An aspartate just inside the N terminus of the target is a meeting point for all three CDR loops of the starting nanobody. The target is a protease inhibitor I42 family protein from Candidatus Methanarcanum hacksteinii, possibly just one domain of it.

Target sequence: MEDRVKLAVGETKEIILDSNPTTGYSWSIIRSDGLEVIEEFISDDTNGPVCGAGGKQHYRLSAKCPGGYEFMATYHKSWENDAIETFSLKIDVE

Starting nanobody: QVQLVESGGGLVQPGRSLRLSCAASGYTGTFRYLAWYRQAPGKQRELVASIIRGIAKIYADSVKGRFTISRDNGKNTVYLQMNSLKPEDTAVYYCNVDYDDYWGQGTQVTVSS

Backbone model:
Amino acid sequence: MEDRVKLAVGETKEIILDSNPTTGYSWSIIRSDGLEVIEEFISDDTNGPVCGAGGKQHYRLSAKCPGGYEFMATYHKSWENDAIETFSLKIDVE
Amino acid sequence: QVQLVESGGGLVQPGRSLRLSCAASGYTGTFRYLAWYRQAPGKQRELVASIIRGIAKIYADSVKGRFTISRDNGKNTVYLQMNSLKPEDTAVYYCNVDYDDYWGQGTQVTVSS
């Protein structure tokens, strides 16, 4: 059973993913065809971003047209292609 | 038999806070999907907040920065912390586990002067 969320046309939905900062791992989008995506990493440290600091990866998703879409991201070190975590979500826009 | 029981609803003044709880008795899974939905009179039920696979949180735009979804790993309990409540948050709030599999009966939240 795949994970899913519903959206109205033009509605923005924000997905917030934990990021473990001490190891250099980060989220990368590998599928978002047809979706408008704004991404932002927000550090847990309120004194500003710190490389490797704990934080949240934000993805703001929307679509202009009704339909079925998929969002997929992988959690990996920037120098490796092998992911230690994958997040996949079906987006039903109506 | 899985049963979801919501609690924590009530009547509060604008600007105040409430914490909703959802106890999942008889549930033996891993909470693949946890969510709070709400339905105001004459409106369609809408997603308020969700946790997907324990790693992704989604909030409706209207509650961002004010509401927080969380879970108690040891007690099969889901929470919704609602801060800075507004009259437009008035609705019946429903707990939902594993997508369409399990729904609670709902708890009324009323925000009024």
């Amino acid at each position: 059973m795949e994970d899913r969320v519903k959206l109205a046309v033009g509605e923005t939905k924000e997905i917030i993913l934990d990021s473990n900062p001490t190891t250099g791992y980060s989220w990368s989008i590998i599928r978002s065809d047809g979706l408008e995506v704004i991404e932002e990493f927000i550090s847990d440290d309120t004194n500003g971003p710190v490389c490797g600091a704990g934080g949240k990866q934000h993805y703001r998703l929307s679509a202009k047209c009704p339909g079925g879409y998929e969002f997929m991201a992988t959690y990996h070190k920037s120098w490796e292609n092998d992911a230690i975590e994958t997040f996949s979500l079906k987006i039903d826009v109506e | 038999q899985v049963q979801l029981v919501e609690s924590g609803g009530g009547l509060v003044q604008p600007g105040r806070s409430l914490r909703l709880s959802c106890a999942a008795s008889g549930y033996t899974g891993t909470f693949r999907y946890l969510a709070w939905y709400r339905q105001a009179p004459g409106k369609q039920r809408e997603l308020v907040a969700s946790i997907i696979r324990g790693i992704a949180k989604i909030y409706a735009d209207s509650v961002k920065g004010r509401f927080t979804i969380s879970r108690d790993n040891g007690k099969n309990t889901v929470y919704l912390q609602m801060n800075s409540l507004k009259p437009e948050d008035t609705a019946v709030y429903y707990c939902n586990v594993d997508y369409d599999d399990y729904w609670g009966q709902g708890t009324q939240v009323t925000v009024s002067s």

The structures are computed rather than measured, and every verdict on binding is a prediction drawn from a modelled interface. Residues are numbered sequentially along each chain, without antibody numbering.

That aspartate, D3, is met by the binder's R32 in CDR1, I52 and R53 in CDR2, and Y99 in CDR3. CDR2 also runs along the target strand bearing K13 to I16 and reaches across to F87. Each trial makes one change to the template, the best design so far.

## Trial 1: I58→D

The binder's I58 rests against the target's V5, K13 and I15. Could I58→D trade that nonpolar contact for an attraction to the lysine?

The change is predicted to be damaging, so I58 stays. No reliable bound arrangement emerges. Aspartate probably covers the valine and isoleucine poorly, and shielding its charge from water would be costly.

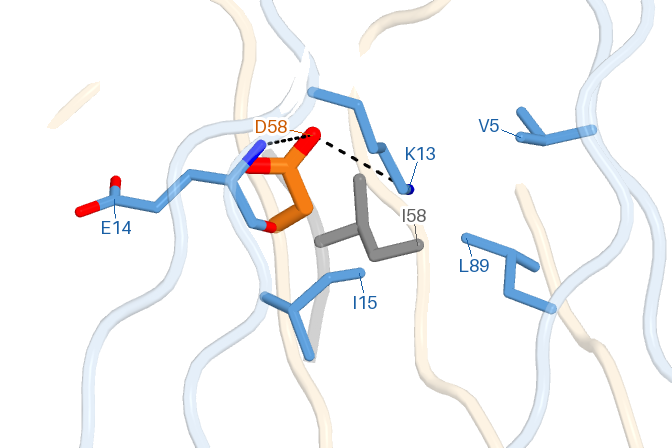
I58→D beside the target's V5, K13, I15 and L89, with the old side chain gray, the new one orange and target residues blue. Here and below, any dashes link polar atoms that lie close in one sampled model; a bond that most other predictions lack is treated as absent in the text.

## Trial 2: K57→F

The binder's K57 meets the target's I16 through a hydrogen bond between their backbones. Does the side chain matter enough for K57→F to register?

It does: the change is predicted to be advantageous and enters the template. F57 keeps the backbone bond. Elsewhere, the binder's Y59 gains a backbone bond with the target's E14, framework residue L47 reaches K13, and R53 bonds to the backbone of T86 while losing its close packing against D3. Since F57 adds no contact of its own, the benefit may come from a better seating of CDR2 along the target strand.

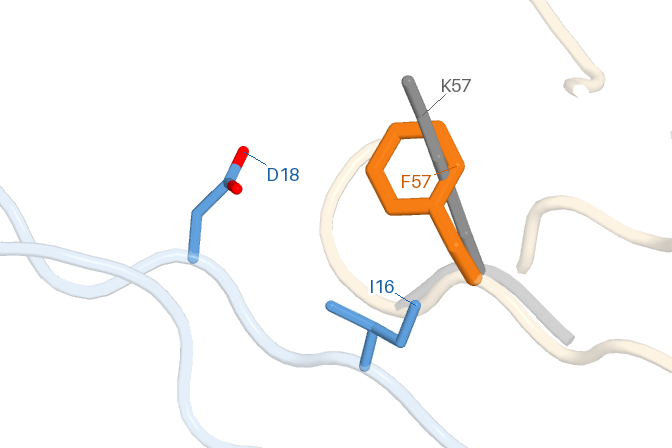
K57→F with the target's I16 and D18.

## Trial 3: Y59→Q

The binder's Y59 lies against the target's I16 and pairs its backbone with E14. Can a flexible amide do the same in Y59→Q?

The change is predicted to be severely damaging and is dropped. The model cannot place this variant with confidence. Glutamine has the same backbone groups to offer, so the likelier loss is the broad ring covering I16.

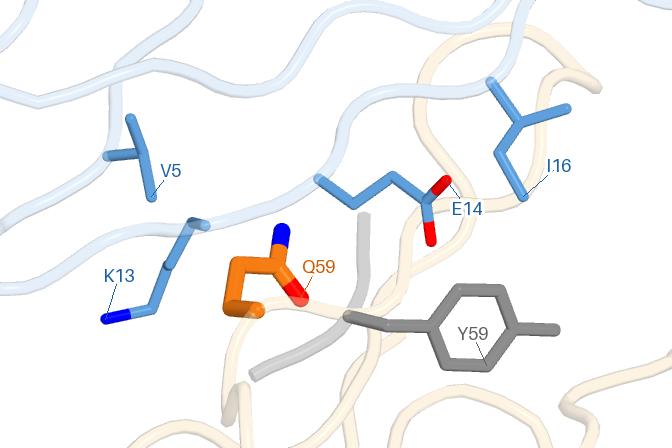
Y59→Q, laid onto the template's pose, with the target's V5, K13, E14 and I16.

## Trial 4: R53→H

The binder's R53 forms a salt bridge with the target's D3 and a hydrogen bond to the backbone of T86. How does R53→H fare?

This change is also predicted to be highly damaging, and arginine remains. The variant has no dependable docking. Histidine is shorter and mostly uncharged at neutral pH, so it probably can neither span both partners nor balance the aspartate.

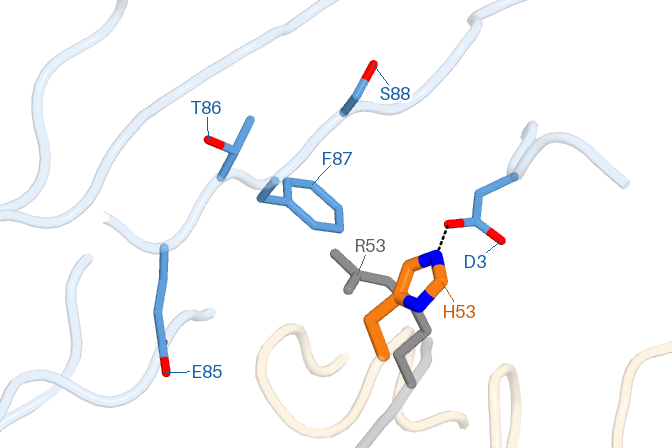
R53→H with the target's D3, E85, T86, F87 and S88.

## Trial 5: Y99→L

The binder's Y99 leans on the target's D3 and R4, hydrogen bonding to D3 and to the backbone of R4. Would the nonpolar bulk supplied by Y99→L be enough?

The swap is predicted to be very damaging, and the template keeps Y99. How the variant would sit is unresolved. Leucine lacks both the flat ring and the hydroxyl, and either loss could matter on this polar stretch.

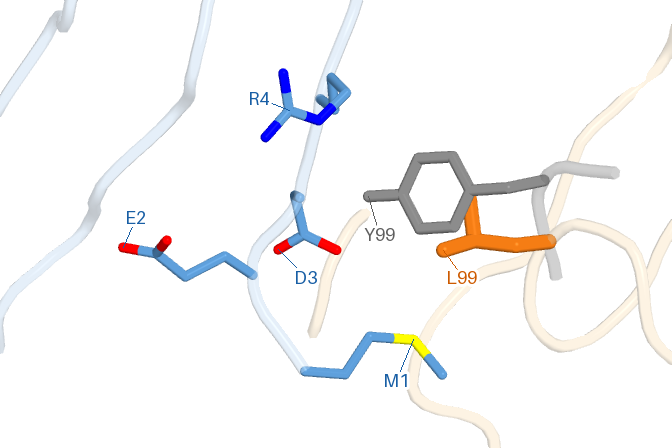
Y99→L with the target's M1, E2, D3 and R4.

## Trial 6: R32→K

The binder's R32 touches the target's M1, bonds to its backbone and forms a salt bridge with D3. R32→K preserves the positive charge, but does it preserve the interface?

Lysine is predicted to be damaging and is set aside. K32 only grazes D3. Other binder contacts go too: L47 leaves the target's K13, R53 loses its bond to T86, and I58 leaves V5. Arginine's wide guanidinium group can serve several acceptors at once, which may help hold the whole nanobody in position.

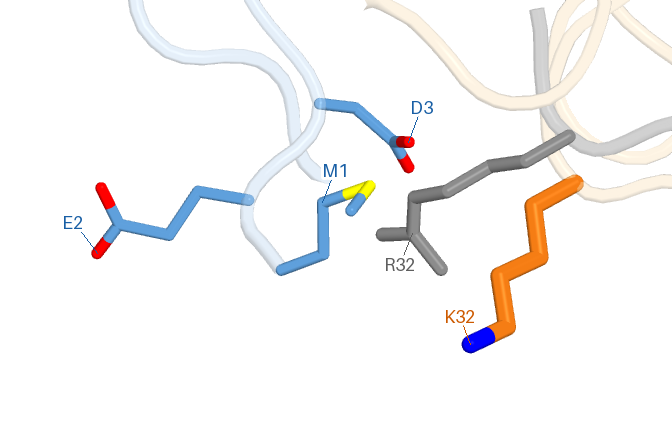
R32→K with the target's M1, E2 and D3.

## Trial 7: I58→K

The binder's I58 still nestles among the target's V5, K13 and I15. With I58→K, can a long carbon chain ending in a positive charge take its place?

The change is predicted to be strongly damaging and is discarded. No trustworthy complex is found. Repulsion from K13 may contribute, but since aspartate also fares poorly, the simpler inference is that this nonpolar patch disfavors either charge.

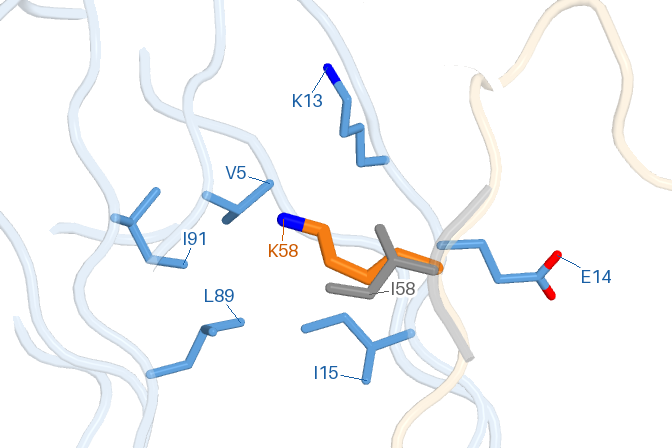
I58→K, laid onto the template's pose, with the target's V5, K13, E14, I15, L89 and I91.

## Trial 8: Y59→N

What happens when Y59→N puts a compact amide where the binder's tyrosine covers the target's I16 and shares a backbone bond with E14?

Asparagine is predicted to be severely damaging, so tyrosine is retained. The binder's placement becomes uncertain. Like glutamine, asparagine probably offers I16 too little nonpolar surface, and it is also less inclined to adopt a strand conformation.

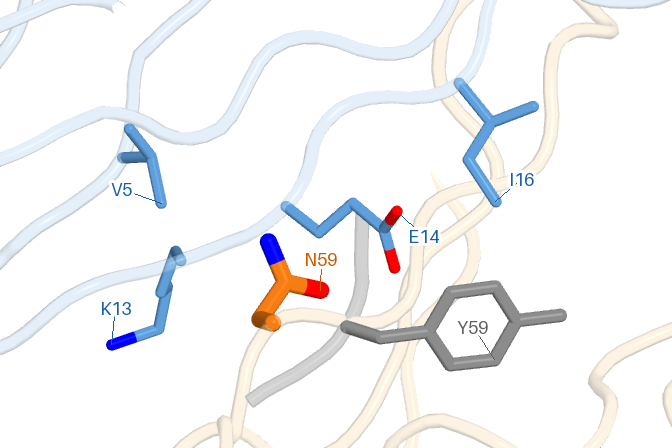
Y59→N, laid onto the template's pose, with the target's V5, K13, E14 and I16.

## Trial 9: Y99→F

The binder's Y99 both presses against and hydrogen bonds to the target's D3 and R4. Y99→F removes only the hydroxyl, so is the ring sufficient?

Even this small change is predicted to be highly damaging, and it is not kept. The model settles on no convincing complex. The comparison singles out the hydroxyl, most likely for its hydrogen bonding in the D3 region.

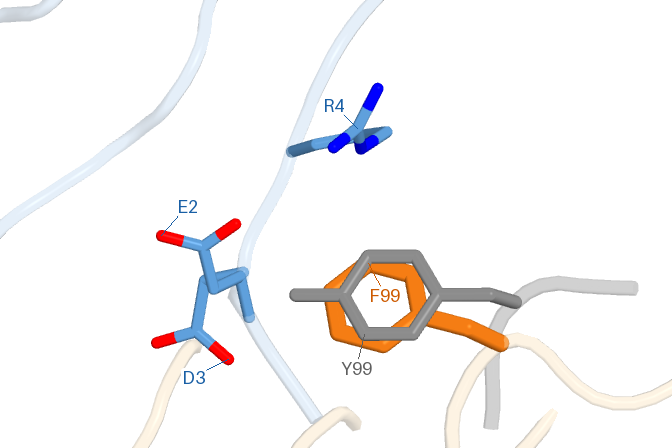
Y99→F with the target's E2, D3 and R4.

## Trial 10: Y99→W

Tryptophan combines an aromatic surface with a hydrogen bond donor. Can Y99→W reproduce the binder tyrosine's packing and bonding at the target's D3 and R4?

The larger ring is predicted to be very damaging, leaving the template as it was. Its docking is again unreliable. The indole is wider and carries its donor in a different place, so it probably cannot match tyrosine's geometry.

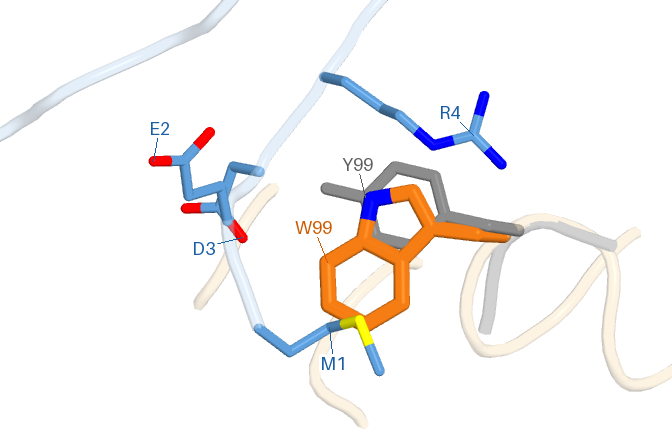
Y99→W with the target's M1, E2, D3 and R4.

## Trial 11: I52→L

The binder's I52 contacts the target's D3 and F87. What follows from I52→L, which keeps the same atoms but moves the branch point?

The change is predicted to be strongly damaging, and I52 stays. There is no credible bound structure to explain why. A snug fit against F87, or isoleucine's support for the shape of CDR2, are both possibilities.

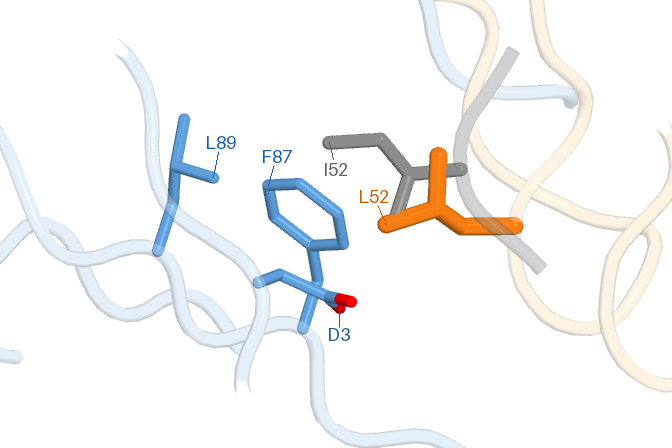
I52→L with the target's D3, F87 and L89.

## Trial 12: Y99→D

Y99→D puts a carboxylate where the binder's tyrosine lies against, and bonds to, the target's D3 and R4. Will the nearby arginine welcome it?

Aspartate is predicted to be severely damaging and goes no further. The model gives no secure placement. This short side chain loses the ring, cannot normally donate a hydrogen bond, and may be repelled by D3.

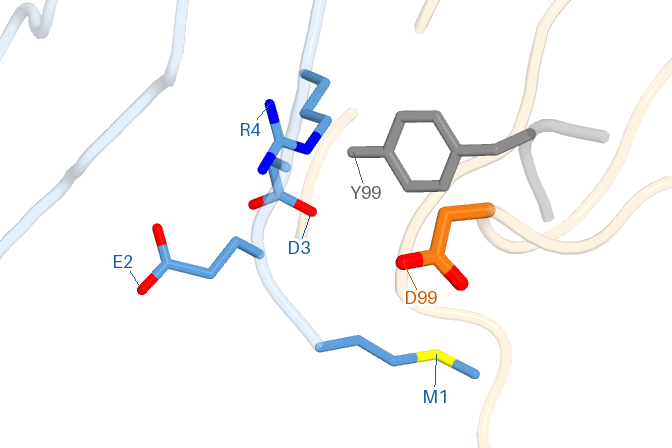
Y99→D with the target's M1, E2, D3 and R4.

## Trial 13: F57→I

The binder's F57 is linked to the target's I16 backbone to backbone. Does F57→I, bringing a hydrophobic residue common in strands, suit that pairing?

Isoleucine is predicted to be highly damaging, so the template holds on to F57. No bound arrangement can be trusted, and the contacts leave the cause open. Hydrophobicity alone seems insufficient, since even lysine allows docking. Branching next to the backbone, which lysine and phenylalanine both lack, may crowd the strand pairing.

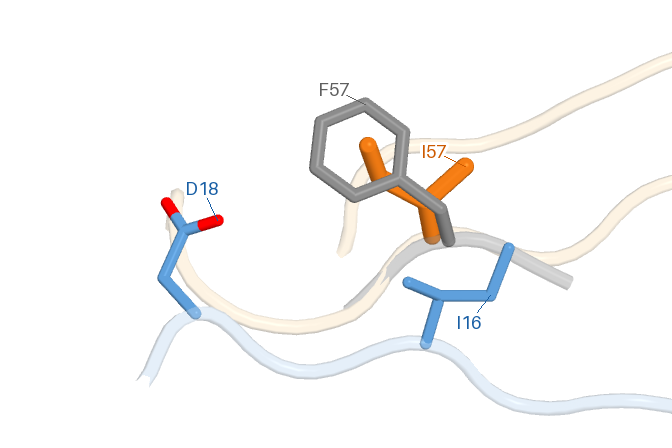
F57→I with the target's I16 and D18.

## Trial 14: I55→W

In the template, the binder's I55 touches the target's F87. Is there room for the much larger side chain of I55→W?

Tryptophan is predicted to be advantageous and becomes part of the template. W55 keeps the contact with F87 and extends to the target's L17 and W27, while the binder's I58 gains contact with L89. The indole probably fills a hydrophobic, partly aromatic recess that isoleucine only begins to enter.

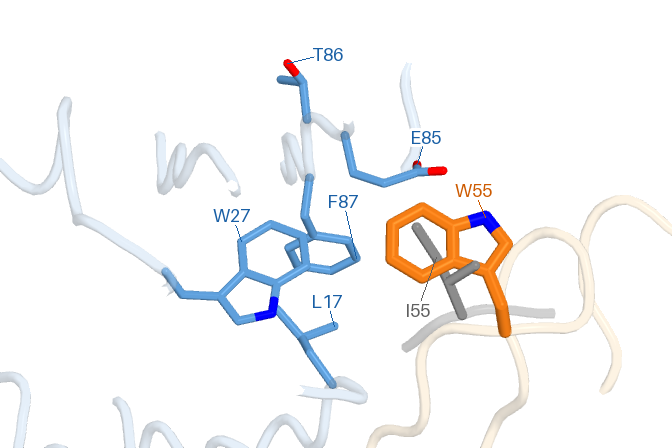
I55→W with the target's L17, W27, E85, T86 and F87.

## Trial 15: Y99→K

The binder's Y99 packs and hydrogen bonds along the target's D3 and R4. Could Y99→K replace this with an attraction to the aspartate?

The change is predicted to be very damaging and is left behind. K99 merely brushes the target from M1 to R4. Although the binder's F57 gains contact with I16, R32 loses its bonds to M1 and D3, and L47 parts from K13. Together with the other replacements, this suggests that tyrosine's rigidly positioned hydroxyl helps organize this end of the interface.

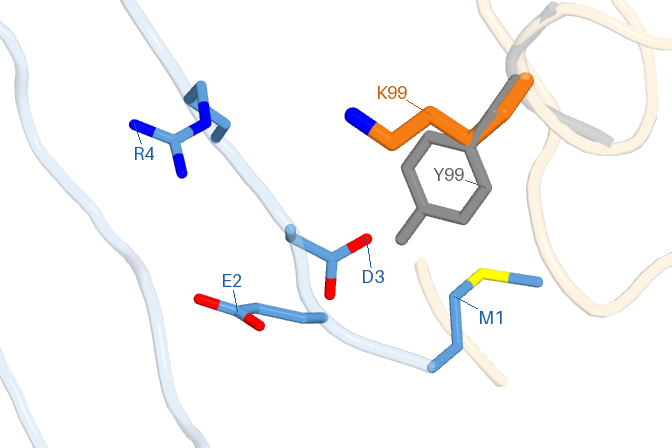
Y99→K, with the old binder laid onto the new pose, beside the target's M1, E2, D3 and R4.

## Trial 16: Y59→D

The binder's Y59 continues to cover the target's I16 and bond to the backbone of E14. How is an acid received there in Y59→D?

It is predicted to be strongly damaging, and the template is unchanged. The complex cannot be modelled with confidence. Aspartate probably shares the amides' poor coverage of I16, and it adds a like charge near E14.

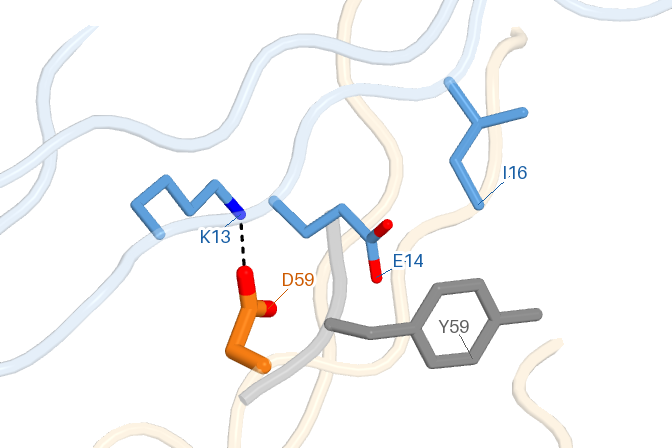
Y59→D with the target's K13, E14 and I16.

## Trial 17: W55→R

The binder's W55 sits against the target's L17, W27 and F87, with the acidic E85 close by. Is W55→R a worthwhile exchange?

Arginine is predicted to be severely damaging, so W55 remains. R55 does lie against E85 and form a salt bridge, but it gives up tryptophan's hydrophobic partners, and the binder's I58 loses L89. An ion pair apparently cannot repay leaving the recess empty.

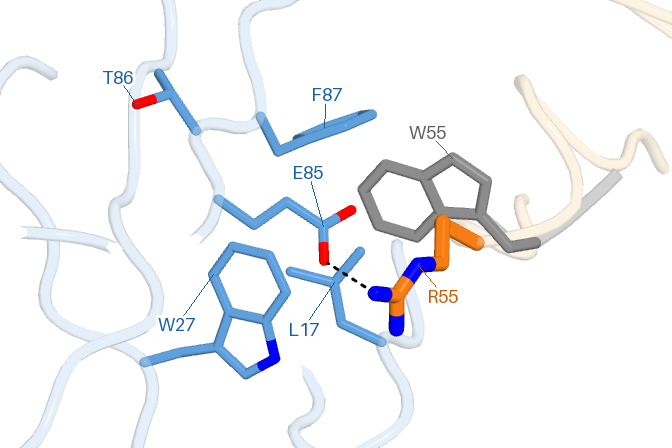
W55→R with the target's L17, W27, E85, T86 and F87.

## Trial 18: Y59→F

The binder's Y59 rests on the target's I16 and pairs with the backbone of E14. What does removing its hydroxyl with Y59→F do?

This change is predicted to be advantageous and is carried forward. F59 preserves both interactions, and the binder's F57 now also lies against I16. The ring appears to be what this position needs, consistent with the poor showing of glutamine, asparagine and aspartate. Losing the hydroxyl may let the rings settle more closely around I16.

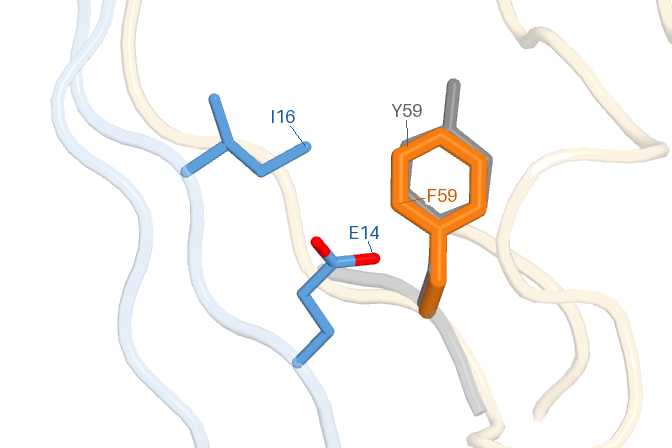
Y59→F with the target's E14 and I16.

## The resulting design

The best design combines K57→F, I55→W and Y59→F, all in CDR2. Its predicted binding is far better than that of the starting nanobody, and its interface is modelled with confidence.

Final sequence: QVQLVESGGGLVQPGRSLRLSCAASGYTGTFRYLAWYRQAPGKQRELVASIIRGWAFIFADSVKGRFTISRDNGKNTVYLQMNSLKPEDTAVYYCNVDYDDYWGQGTQVTVSS

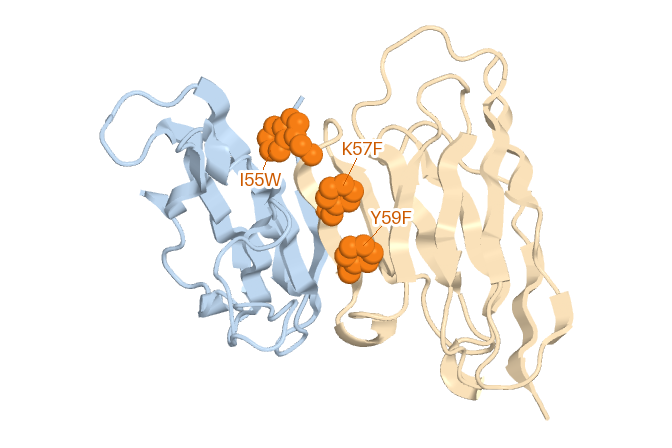
The whole final complex, with the target pale blue, the binder pale orange and side chains that differ from the start as orange spheres.

## What the target favors

The predictions favor a binder that pairs with the target's strand. In the final model, the backbones of binder residues W55, F57, F59 and D61 bond to the target's D18, I16, E14 and T12, respectively. Nonpolar side chains complete this contact: tryptophan at 55 toward the target's W27 and F87, phenylalanines at 57 and 59 over I16, and isoleucine at 58 against V5, K13 and L89.

Around the target's D3, they favor precise polar chemistry: arginines at binder positions 32 and 53, and tyrosine with its hydroxyl at 99. Isoleucine is preferred at 52, touching both D3 and F87.

They weigh against charge at binder position 58, amides or an acid at 59, isoleucine at 57, and trading the ring at 55 for a salt bridge. They also discourage look-alike replacements near D3, such as lysine at 32, leucine at 52 or phenylalanine at 99. A tyrosine hydroxyl appears worth keeping where it has a bonding partner, as at 99, and worth shedding where the ring covers a nonpolar surface, as at 59.